# Side-chain swaps in a minibinder against a DUF2508 protein

The binder covered a largely helical surface of a DUF2508 domain-containing protein from Bacillaceae, where leucines and isoleucines lay among charged and polar side chains beside a short loop. All structures and binding changes described here were predicted by computation, not observed in experiments.

Target sequence, possibly one domain of the protein: MVEILDEFDEFLERRKQKKELERSIKDDLEADEKFYKKYLERCNHIESLSEEHIKLKDVLEDCFDGKANKALRQRLEKNILLLKGIERSYVILRESIRVRGGWW

Starting sequence of the 94-residue binder: NTKIKADKAKEVIDLLRPMFSLAVKTLKTSPNKKSKPNKQIFKILLDIFLTLKDILDAIDDDDDDGDEALEEIEDFIEEAYKPIVDLAKARLKS

Predicted starting complex, target first:
């Protein structure tokens, strides 16, 4: 009698531990998915921001003459270079995340 | 130095709006607000306002259409005020 009750208690505890582990794995996968989606959104915004800088620089070439316009275009060029550097760093990480995401 | 025509000023301001929006969105989605890339994007956000000021200073007072460009700058600043304050508060708390 007592040995049978102990076997039932062990069975129930194993099922509880399994369900807790399964919940923990699911929570980890959901956290990874949220991070991946935010990462892609940020990469897209940085790429678009670089493209808008290029458009503005091109518009300014014939807008007005002088030191102010030259300084504006130089500032935009510096920012384009900064954004391109950030983009290159994100391309490497994005490809790593995409390969992992493709498993699912 | 040389003044900017109102229609060109409005074209520049219209390009600054999506640049501002993209910079704010990038800063809001950053997981680490003190990272080097995030600090660089914040500096770019400030450079957008420097560009807006340069356009404001270049508008010709004698241009009859200049008032429309000034109104667009005022609207831009009013719309940008809250996002900028929210970003500054978040940075101070971090």
């Amino acid at each position: 009698m007592v040995e049978i009750l102990d076997e039932f208690d062990e069975f129930l505890e194993r099922r509880k531990q399994k369900k807790e582990l399964e919940r923990s794995i699911k929570d980890d996968l959901e956290a990874d998915e949220k991070f991946y989606k935010k990462y892609l959104e940020r990469c897209n915004h940085i790429e678009s921001l670089s493209e808008e800088h290029i458009k503005l620089k091109d518009v300014l070439e014939d807008c007005f003459d002088g030191k102010a316009n030259k300084a504006l275009r130089q500032r935009l060029e510096k920012n384009i270079l900064l954004l391109k550097g950030i983009e290159r760093s994100y391309v490497i990480l994005r490809e790593s995340i995409r390969v992992r995401g493709g498993w699912w | 130095n040389t003044k900017i025509k109102a229609d060109k000023a409005k074209e520049v301001i219209d390009l600054l709006r999506p640049m501002f929006s993209l910079a704010v969105k990038t800063l809001k989605t950053s997981p680490n607000k003190k990272s080097k890339p995030n600090k660089q994007i914040f500096k770019i956000l400030l450079d957008i306002f420097l560009t807006l000021k340069d356009i404001l200073d270049a508008i010709d007072d004698d241009d009859d259409d200049g008032d429309e460009a000034l109104e667009e700058i005022e609207d831009f600043i009013e719309e940008a005020y809250k996002p900028i304050v929210d970003l500054a508060k978040a940075r101070l708390k971090s």

The binder's first helix ran along the target from Cys63 to Arg42, and its second lay against the stretch from Leu72 to Ile86. At each step, a script made one or more swaps in the parent, the best design up to that point. All swaps refer to the binder.

## Step 1. I4V, K8F and L16R

Together, I4V, K8F and L16R were predicted to destabilize the complex severely. In the parent, binder Ile4 had rested on target Cys63 and Phe64, binder Lys8 on Cys63, and binder Leu16 on target Leu56. The variant had no reliable binding pose. Placing a charge against a leucine may have been costly, but no swap could be singled out, and all were discarded.

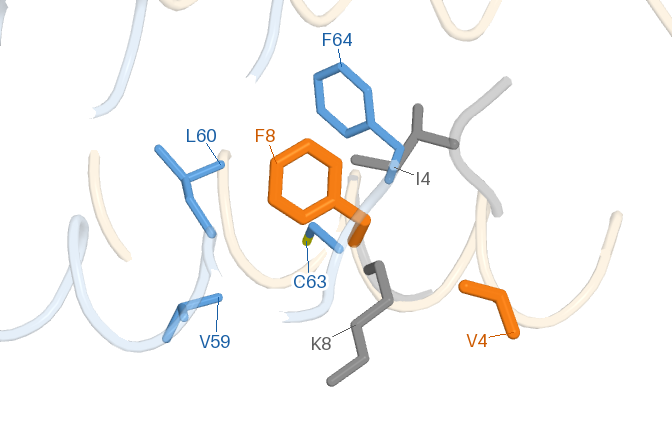
K8F and I4V near target Val59, Leu60, Cys63 and Phe64, overlaid on the parent's pose, with old side chains gray, new ones orange and target residues blue. Here and below, any dashes link polar atoms that lie close in one sampled model; a bond that most other predictions lack is treated as absent in the text.

## Step 2. M19R, I44H and A58M

The combination of M19R, I44H and A58M was computed to be highly unfavorable. Binder Met19 had nestled among target Leu49, Glu52, His53 and Leu56, while binder Ile44 had met target Asn79 and Leu83, and binder Ala58 target Phe64. The variant could not be placed with confidence and was dropped. Making two hydrophobic contact residues polar was a plausible, unproven cause.

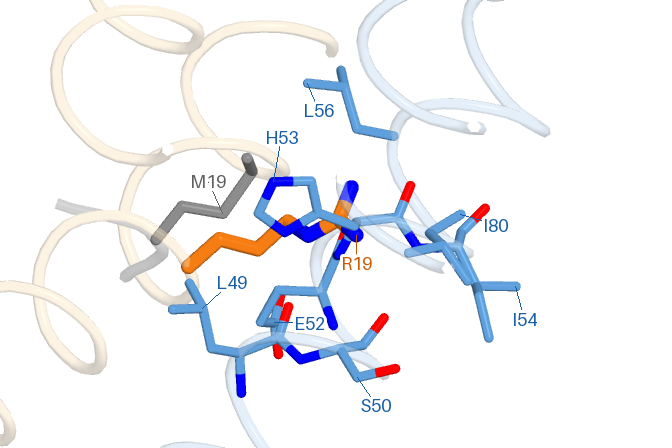
M19R overlaid on the parent's pose, with target Leu49, Glu52, His53 and Leu56.

## Step 3. D54Y

D54Y was predicted to leave binding about the same. Binder Asp54 had formed a salt bridge with target Arg75, whereas the tyrosine lay against target Ala68, Asn69 and Leu72 and hydrogen-bonded to Asn69. The pose shifted: binder Asp47 took over the salt bridge, binder Thr51 lost its hydrogen bond to Arg75, and binder Leu16 left target Leu56. Gains and losses apparently cancelled, and the parent was retained.

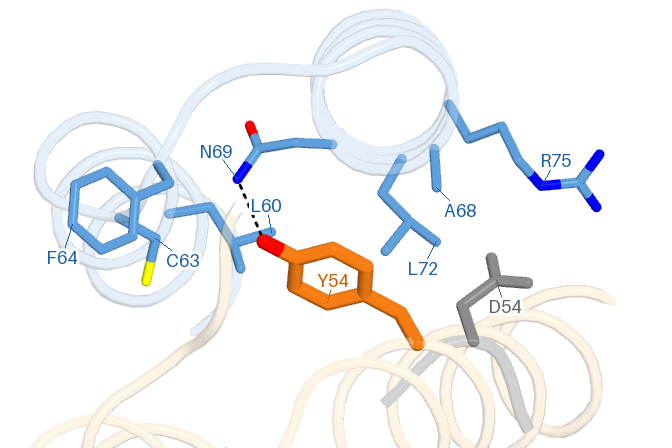
D54Y with target Ala68, Asn69, Leu72 and Arg75.

## Step 4. I4Y, M19W and T51Q

A variant carrying I4Y, M19W and T51Q underperformed badly in silico. It enlarged binder Ile4 beside the target's Cys63 and Phe64, and binder Met19 between the target's Leu49 and Leu56. It also replaced binder Thr51, which had touched target Leu72 and hydrogen-bonded to target Arg75. No dependable pose emerged. A rigid tryptophan might not have fitted where flexible methionine did, although the other swaps could equally have contributed. None was kept.

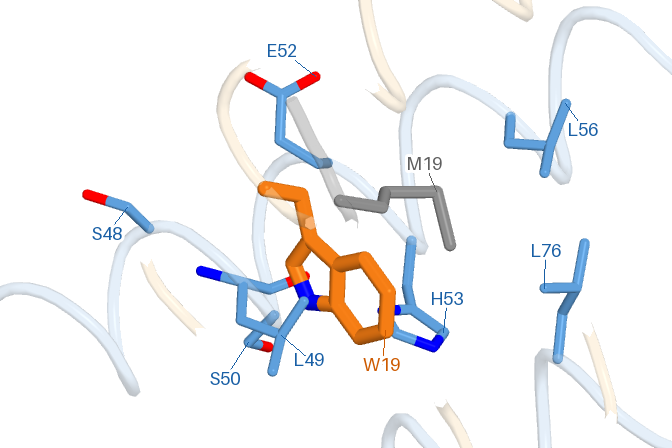
M19W superimposed on the parent's pose, with target Leu49, Glu52, His53 and Leu56.

## Step 5. K43Q

K43Q was predicted to be harmless, though without benefit. Binder Lys43, in the second helix, had sat close to the like charge of target Lys78, and the neutral glutamine made no lasting target contact. Any repulsion had presumably been weak, as is common between flexible, solvated lysines. The parent stayed in place.

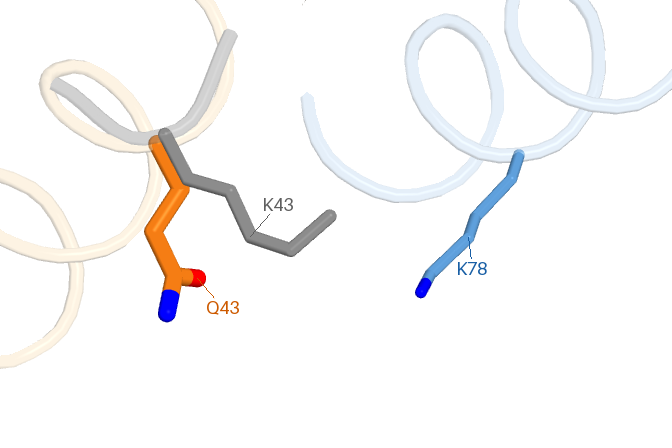
K43Q with target Lys78.

## Step 6. K3Y

K3Y was computed to be neutral. Binder Lys3, in the N-terminal loop, had only grazed target Phe64, and the tyrosine merely brushed target Cys63 and Phe64. The ring probably buried too little surface to matter, and the swap was not adopted.

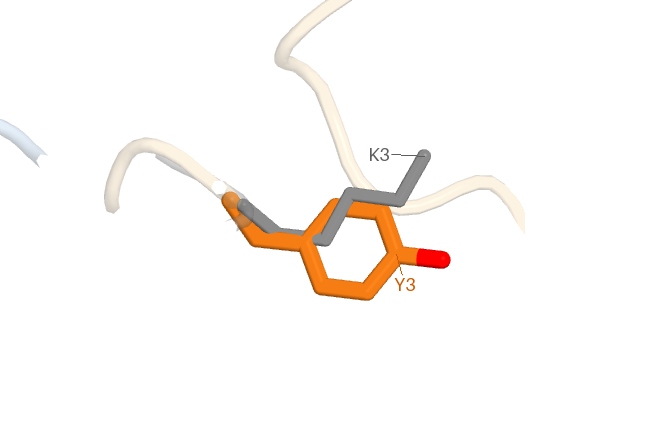
K3Y, with no target residue near enough to be drawn.

## Step 7. T2I

T2I alone was predicted to impair binding sharply. Binder Thr2 had lain against Asp65 in the target's loop, and the isoleucine variant yielded no trustworthy pose. Losing a hydroxyl beside an exposed carboxylate may have been unfavorable, but this modest contact did not explain so large an effect. Threonine was kept.

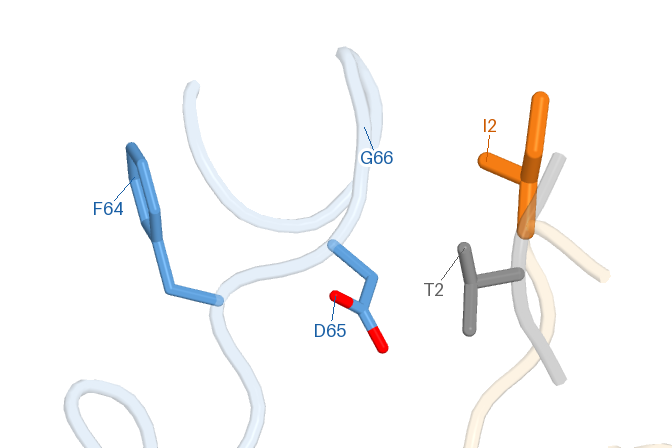
T2I overlaid on the parent's pose, with target Phe64, Asp65 and Gly66.

## Step 8. T51Y

T51Y was predicted to stabilize the complex. Binder Thr51, in the second helix, had touched target Leu72 and hydrogen-bonded to target Arg75. The tyrosine reached further, packing against target His53, Leu72, Arg75 and Leu76 and forming hydrogen bonds with His53 and target Asn79. Its ring likely suited the nonpolar lining between the target's helices, while its hydroxyl found polar partners on both sides. Although binder Leu16 lost touch with target Leu56, this variant became the parent.

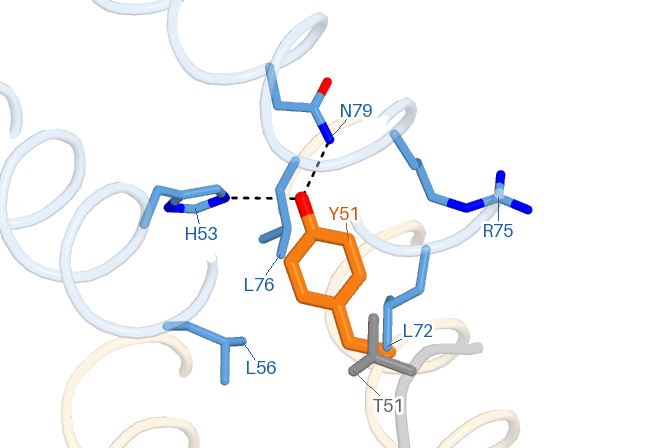
T51Y with target His53, Leu72, Arg75, Leu76 and Asn79.

## Step 9. D54E

D54E made no appreciable difference to predicted binding. In this parent, binder Asp54 rested on target Leu72, and the longer glutamate only skimmed target Ala68 and Leu72. Together with the earlier tyrosine, this suggested a tolerant position at the edge of the interface. Aspartate remained.

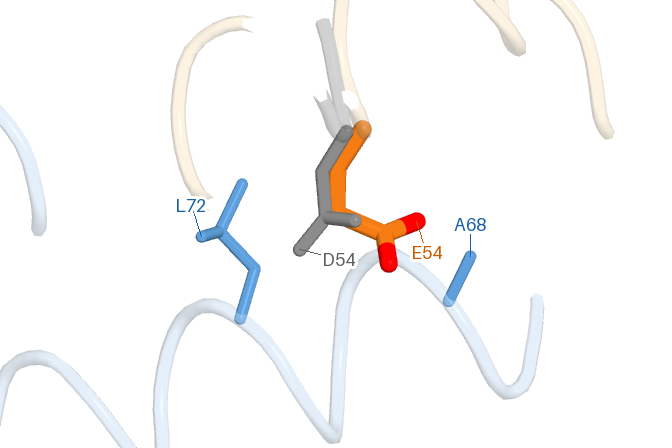
D54E with target Ala68 and Leu72.

## Step 10. I44A, D47E and I48V

Made together, I44A, D47E and I48V were predicted to be very harmful. Binder Ile44 had covered target Asn79 and Leu83, binder Asp47 had leaned on target Arg75 and hydrogen-bonded to Asn79, and binder Ile48 had made no stable target contact. The variant's placement was too uncertain to interpret. Trimming the isoleucines could have left cavities, and lengthening the acid could have displaced its hydrogen bond, but these effects were not separated. The set was rejected.

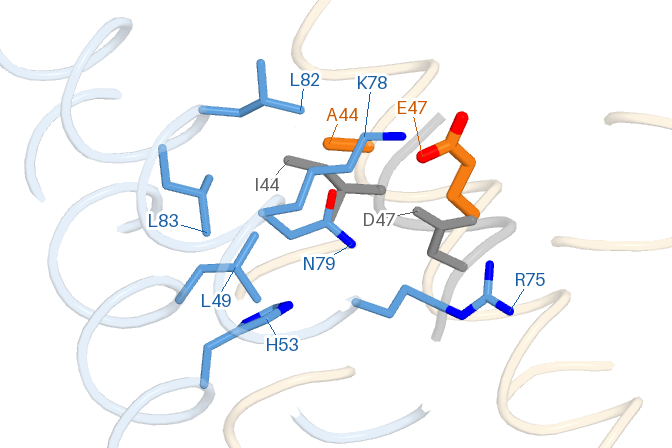
I44A and D47E laid onto the parent's pose, with target Arg75, Asn79, Leu82 and Leu83.

## Step 11. T29S

The computed stability of the complex was essentially unchanged by T29S. Threonine and serine at binder position 29, late in the first helix, made the same backbone hydrogen bond to target Arg42. That bond evidently did not need the threonine's methyl group. The parent was unchanged.

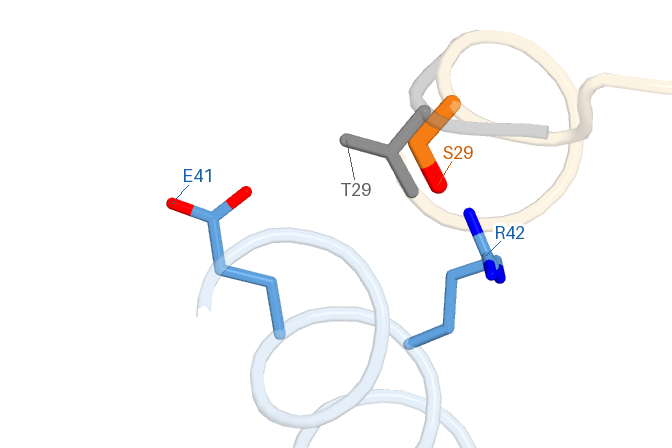
T29S with target Glu41 and Arg42.

## Step 12. T26I

T26I was predicted to improve binding. Binder Thr26, in the first helix, had contacted target Arg42 and Ile46. Isoleucine kept Ile46 and exchanged Arg42 for target His45 and Leu49. A larger, fully nonpolar side chain probably matched this hydrophobic patch better than one bearing a hydroxyl. The swap was carried forward alongside T51Y.

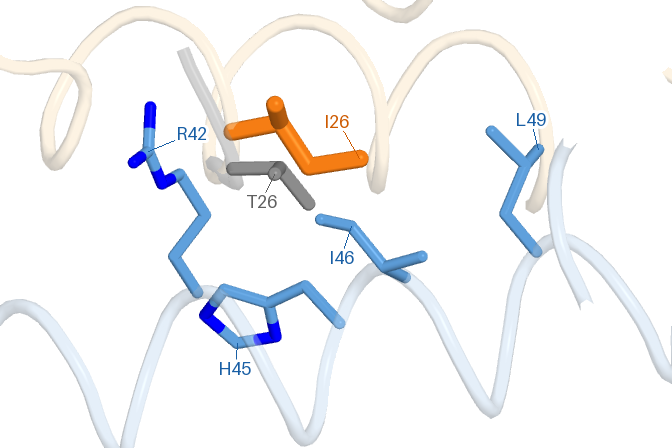
T26I with target Arg42, His45, Ile46 and Leu49, the old binder laid onto the new pose.

## Step 13. I26Q, K39R and L52T

The variant with I26Q, K39R and L52T underperformed the parent by a wide margin in silico. Unlike the isoleucine, binder Gln26 missed target Leu49, instead touching target Arg42 and Ile46 and hydrogen-bonding to target His45. Binder positions 39 and 52 had no persistent target contacts before or after. As the pose moved, binder Ile48 gained target His53, but binder Pro18, Thr29 and Asp54 lost their packing on target Glu52, Arg42 and Leu72, respectively. Poorer hydrophobic cover at position 26 may have been responsible, though L52T could also have loosened the binder's own fold. The swaps were discarded.

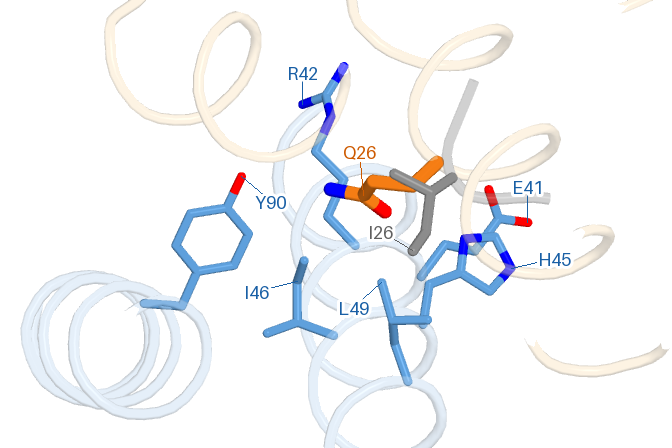
I26Q with target Arg42, His45, Ile46 and Leu49.

## Step 14. L15I

L15I was predicted to be neither helpful nor harmful. Binder Leu15, in the first helix, had lain on target Lys55, Leu56 and Val59, and isoleucine added target Glu52 to these. In the shifted pose, binder Val12 reached target Leu60 and binder Tyr51 reached Leu56, while binder Pro18 left Glu52. The two isomers seemed to cover this surface equally well, and leucine stayed.

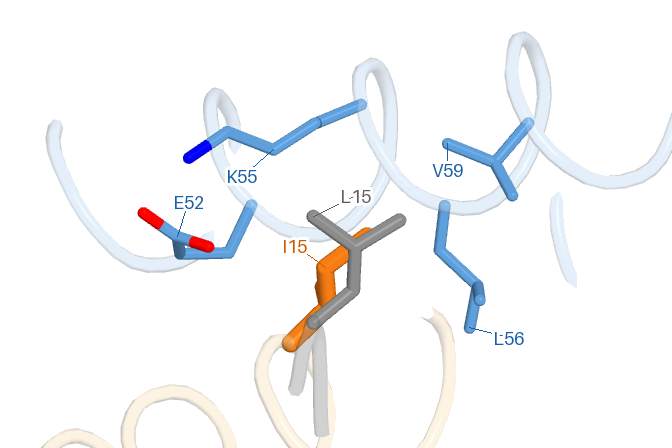
L15I with target Glu52, Lys55, Leu56 and Val59.

## Step 15. I26R

I26R was computed to be strongly unfavorable. It removed the binder isoleucine that had packed against target His45, Ile46 and Leu49, and no credible pose remained. Arginine would have brought a bulky, charged group onto a nonpolar patch near target Arg42. This single swap supported the inference that the site preferred a hydrophobic partner, and Ile26 was retained.

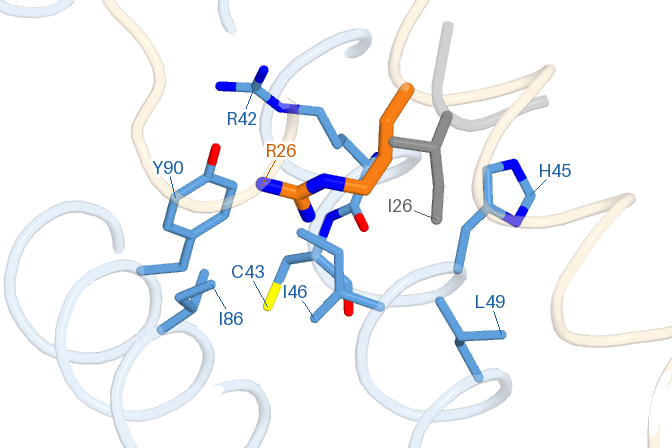
I26R overlaid on the parent's pose, with target Arg42, His45, Ile46 and Leu49.

## Step 16. P18R, K25A and A58M

Jointly, P18R, K25A and A58M were predicted to be helpful. Where binder Pro18 had simply rested on target Glu52, arginine formed a salt bridge, and removing proline may also have steadied the first helix. Binder Lys25 had packed against target His45, which alanine scarcely reached. Binder Met58 kept the alanine's contact with target Phe64 and extended to target Ala68 and Leu72, a nonpolar patch suited to its flexible chain.

The pose shifted, bringing binder Leu16 onto target Leu56 and binder Ile55 onto Leu72. Binder Asn1 lost its backbone hydrogen bonds with target Asp65, and binder Leu15 left target Val59. Credit could not be assigned to any one swap, but A58M, also present in step 2, was tolerated in this setting. All three entered the parent.

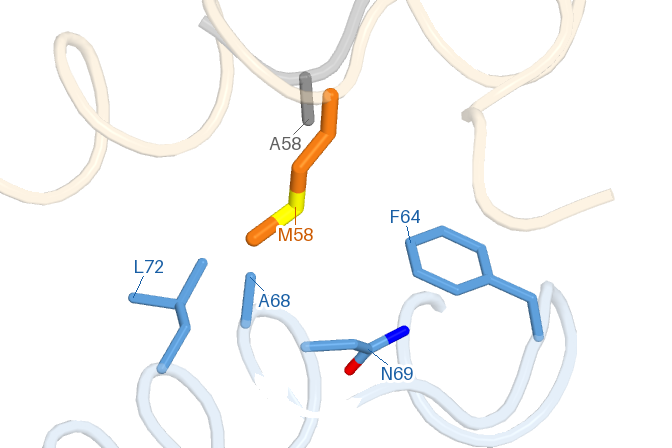
A58M with target Phe64, Ala68, Asn69 and Leu72.

## Step 17. K3Y, L15I and V85I

K3Y, L15I and V85I together performed on a par with the parent in silico. Binder Tyr3 lost the lysine's faint touch on target Phe64, binder Ile15 added target Glu52 to Lys55 and Leu56, and position 85, in the binder's third helix, stayed clear of the target. Binder Leu50 and Asp54 gained target Arg75 and Leu72, respectively, while binder Arg18 approached the like-charged Lys55. Binder Ile4, Lys8 and Leu16 lost target Phe64, Cys63 and Leu56, respectively. These exchanges appeared to balance, and none of the swaps was kept.

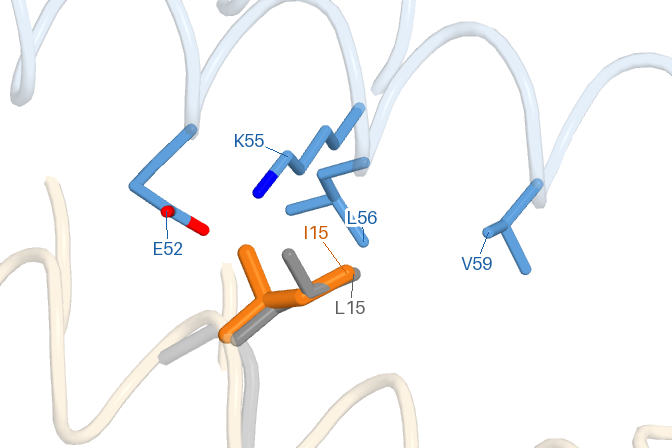
L15I, from the triple variant, with target Glu52, Lys55, Leu56 and Val59.

## Step 18. L15I

On its own in this parent, L15I was computed to be neutral. Binder Ile15 kept the leucine's contacts with target Lys55 and Leu56 and again reached target Glu52, while binder Arg18 drew near Lys55. The extra packing was either minor or offset by repulsion, and the swap was not taken up.

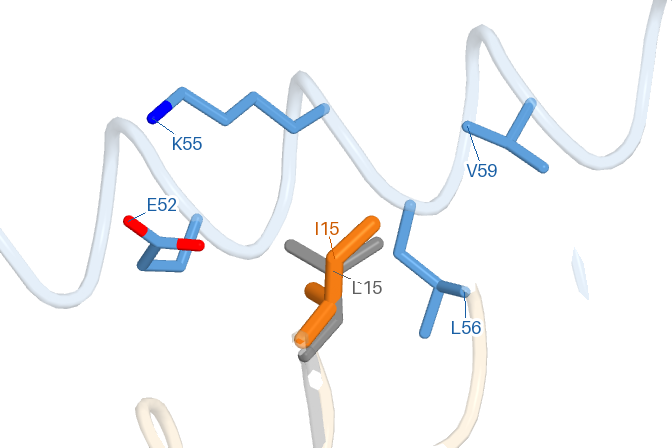
L15I alone, with target Glu52, Lys55, Leu56 and Val59.

## Step 19. K3Y

K3Y by itself was predicted to have little effect on binding. Binder Lys3 had just brushed target Phe64, and tyrosine held no steady contact. Binder Asp54 and Met58 gained target Leu72 and Asn69, respectively, whereas binder Ile4, Leu16 and Ile41 lost target Phe64, Leu56 and Ile46. Position 3 again looked peripheral, and the parent stood.

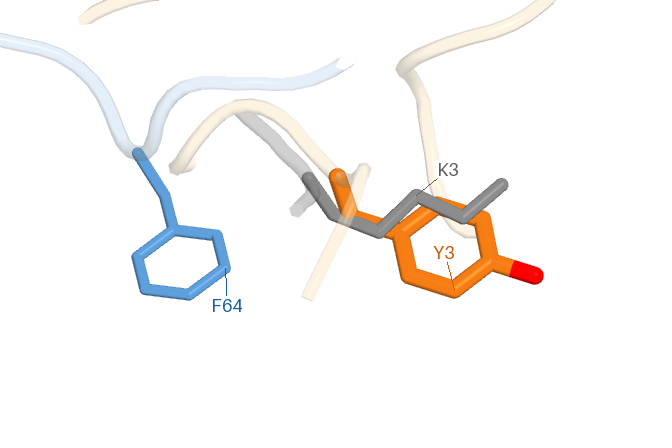
K3Y with target Phe64.

## The final design and the target's preferences

The best design came from step 16 and carried P18R, K25A, T26I, T51Y and A58M. It was predicted to bind far better than the starting design, with a confidently modelled interface.

Final binder sequence: NTKIKADKAKEVIDLLRRMFSLAVAILKTSPNKKSKPNKQIFKILLDIFLYLKDILDMIDDDDDDGDEALEEIEDFIEEAYKPIVDLAKARLKS

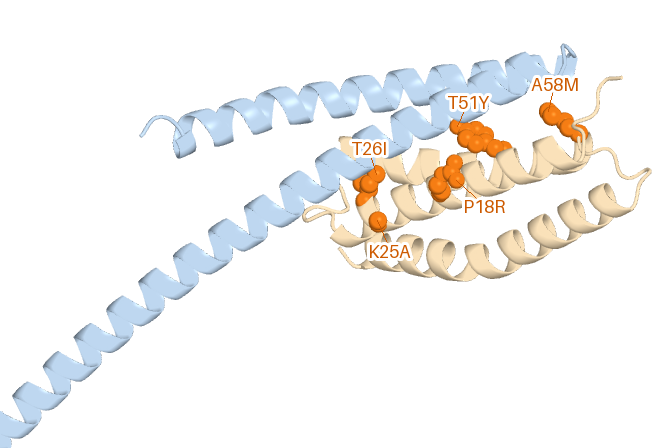
The final complex, with the target pale blue, the binder pale orange and side chains that differ from the start as orange spheres.

The predictions most clearly favored two binder residues: a tyrosine at position 51, packed against target Leu72 and Leu76 and hydrogen-bonded to target His53 and Asn79, and an isoleucine at position 26, covering target His45, Ile46 and Leu49. They also favored, as a group, binder Arg18 opposite target Glu52, a small residue at position 25, and binder Met58 against target Phe64, Ala68 and Leu72.

The modelled interface further rested on nonpolar binder residues: Val12, Leu15, Leu16, Met19 and Leu22 along target Leu49 and Leu56, and Ile41 and Ile44 near target Ile86 and Leu83. Binder Asp47 hydrogen-bonded to target Asn79, and the replaceable binder Asp54 paired with target Arg75. The swaps tried at binder positions 3, 15, 29, 43 and 54 offered no predicted gain.

The predictions argued against arginine at binder position 26 and isoleucine at position 2. Less certainly, since the evidence came from combined swaps, they discouraged glutamine at position 26, arginine at 16, arginine or tryptophan at 19, and histidine or alanine at 44.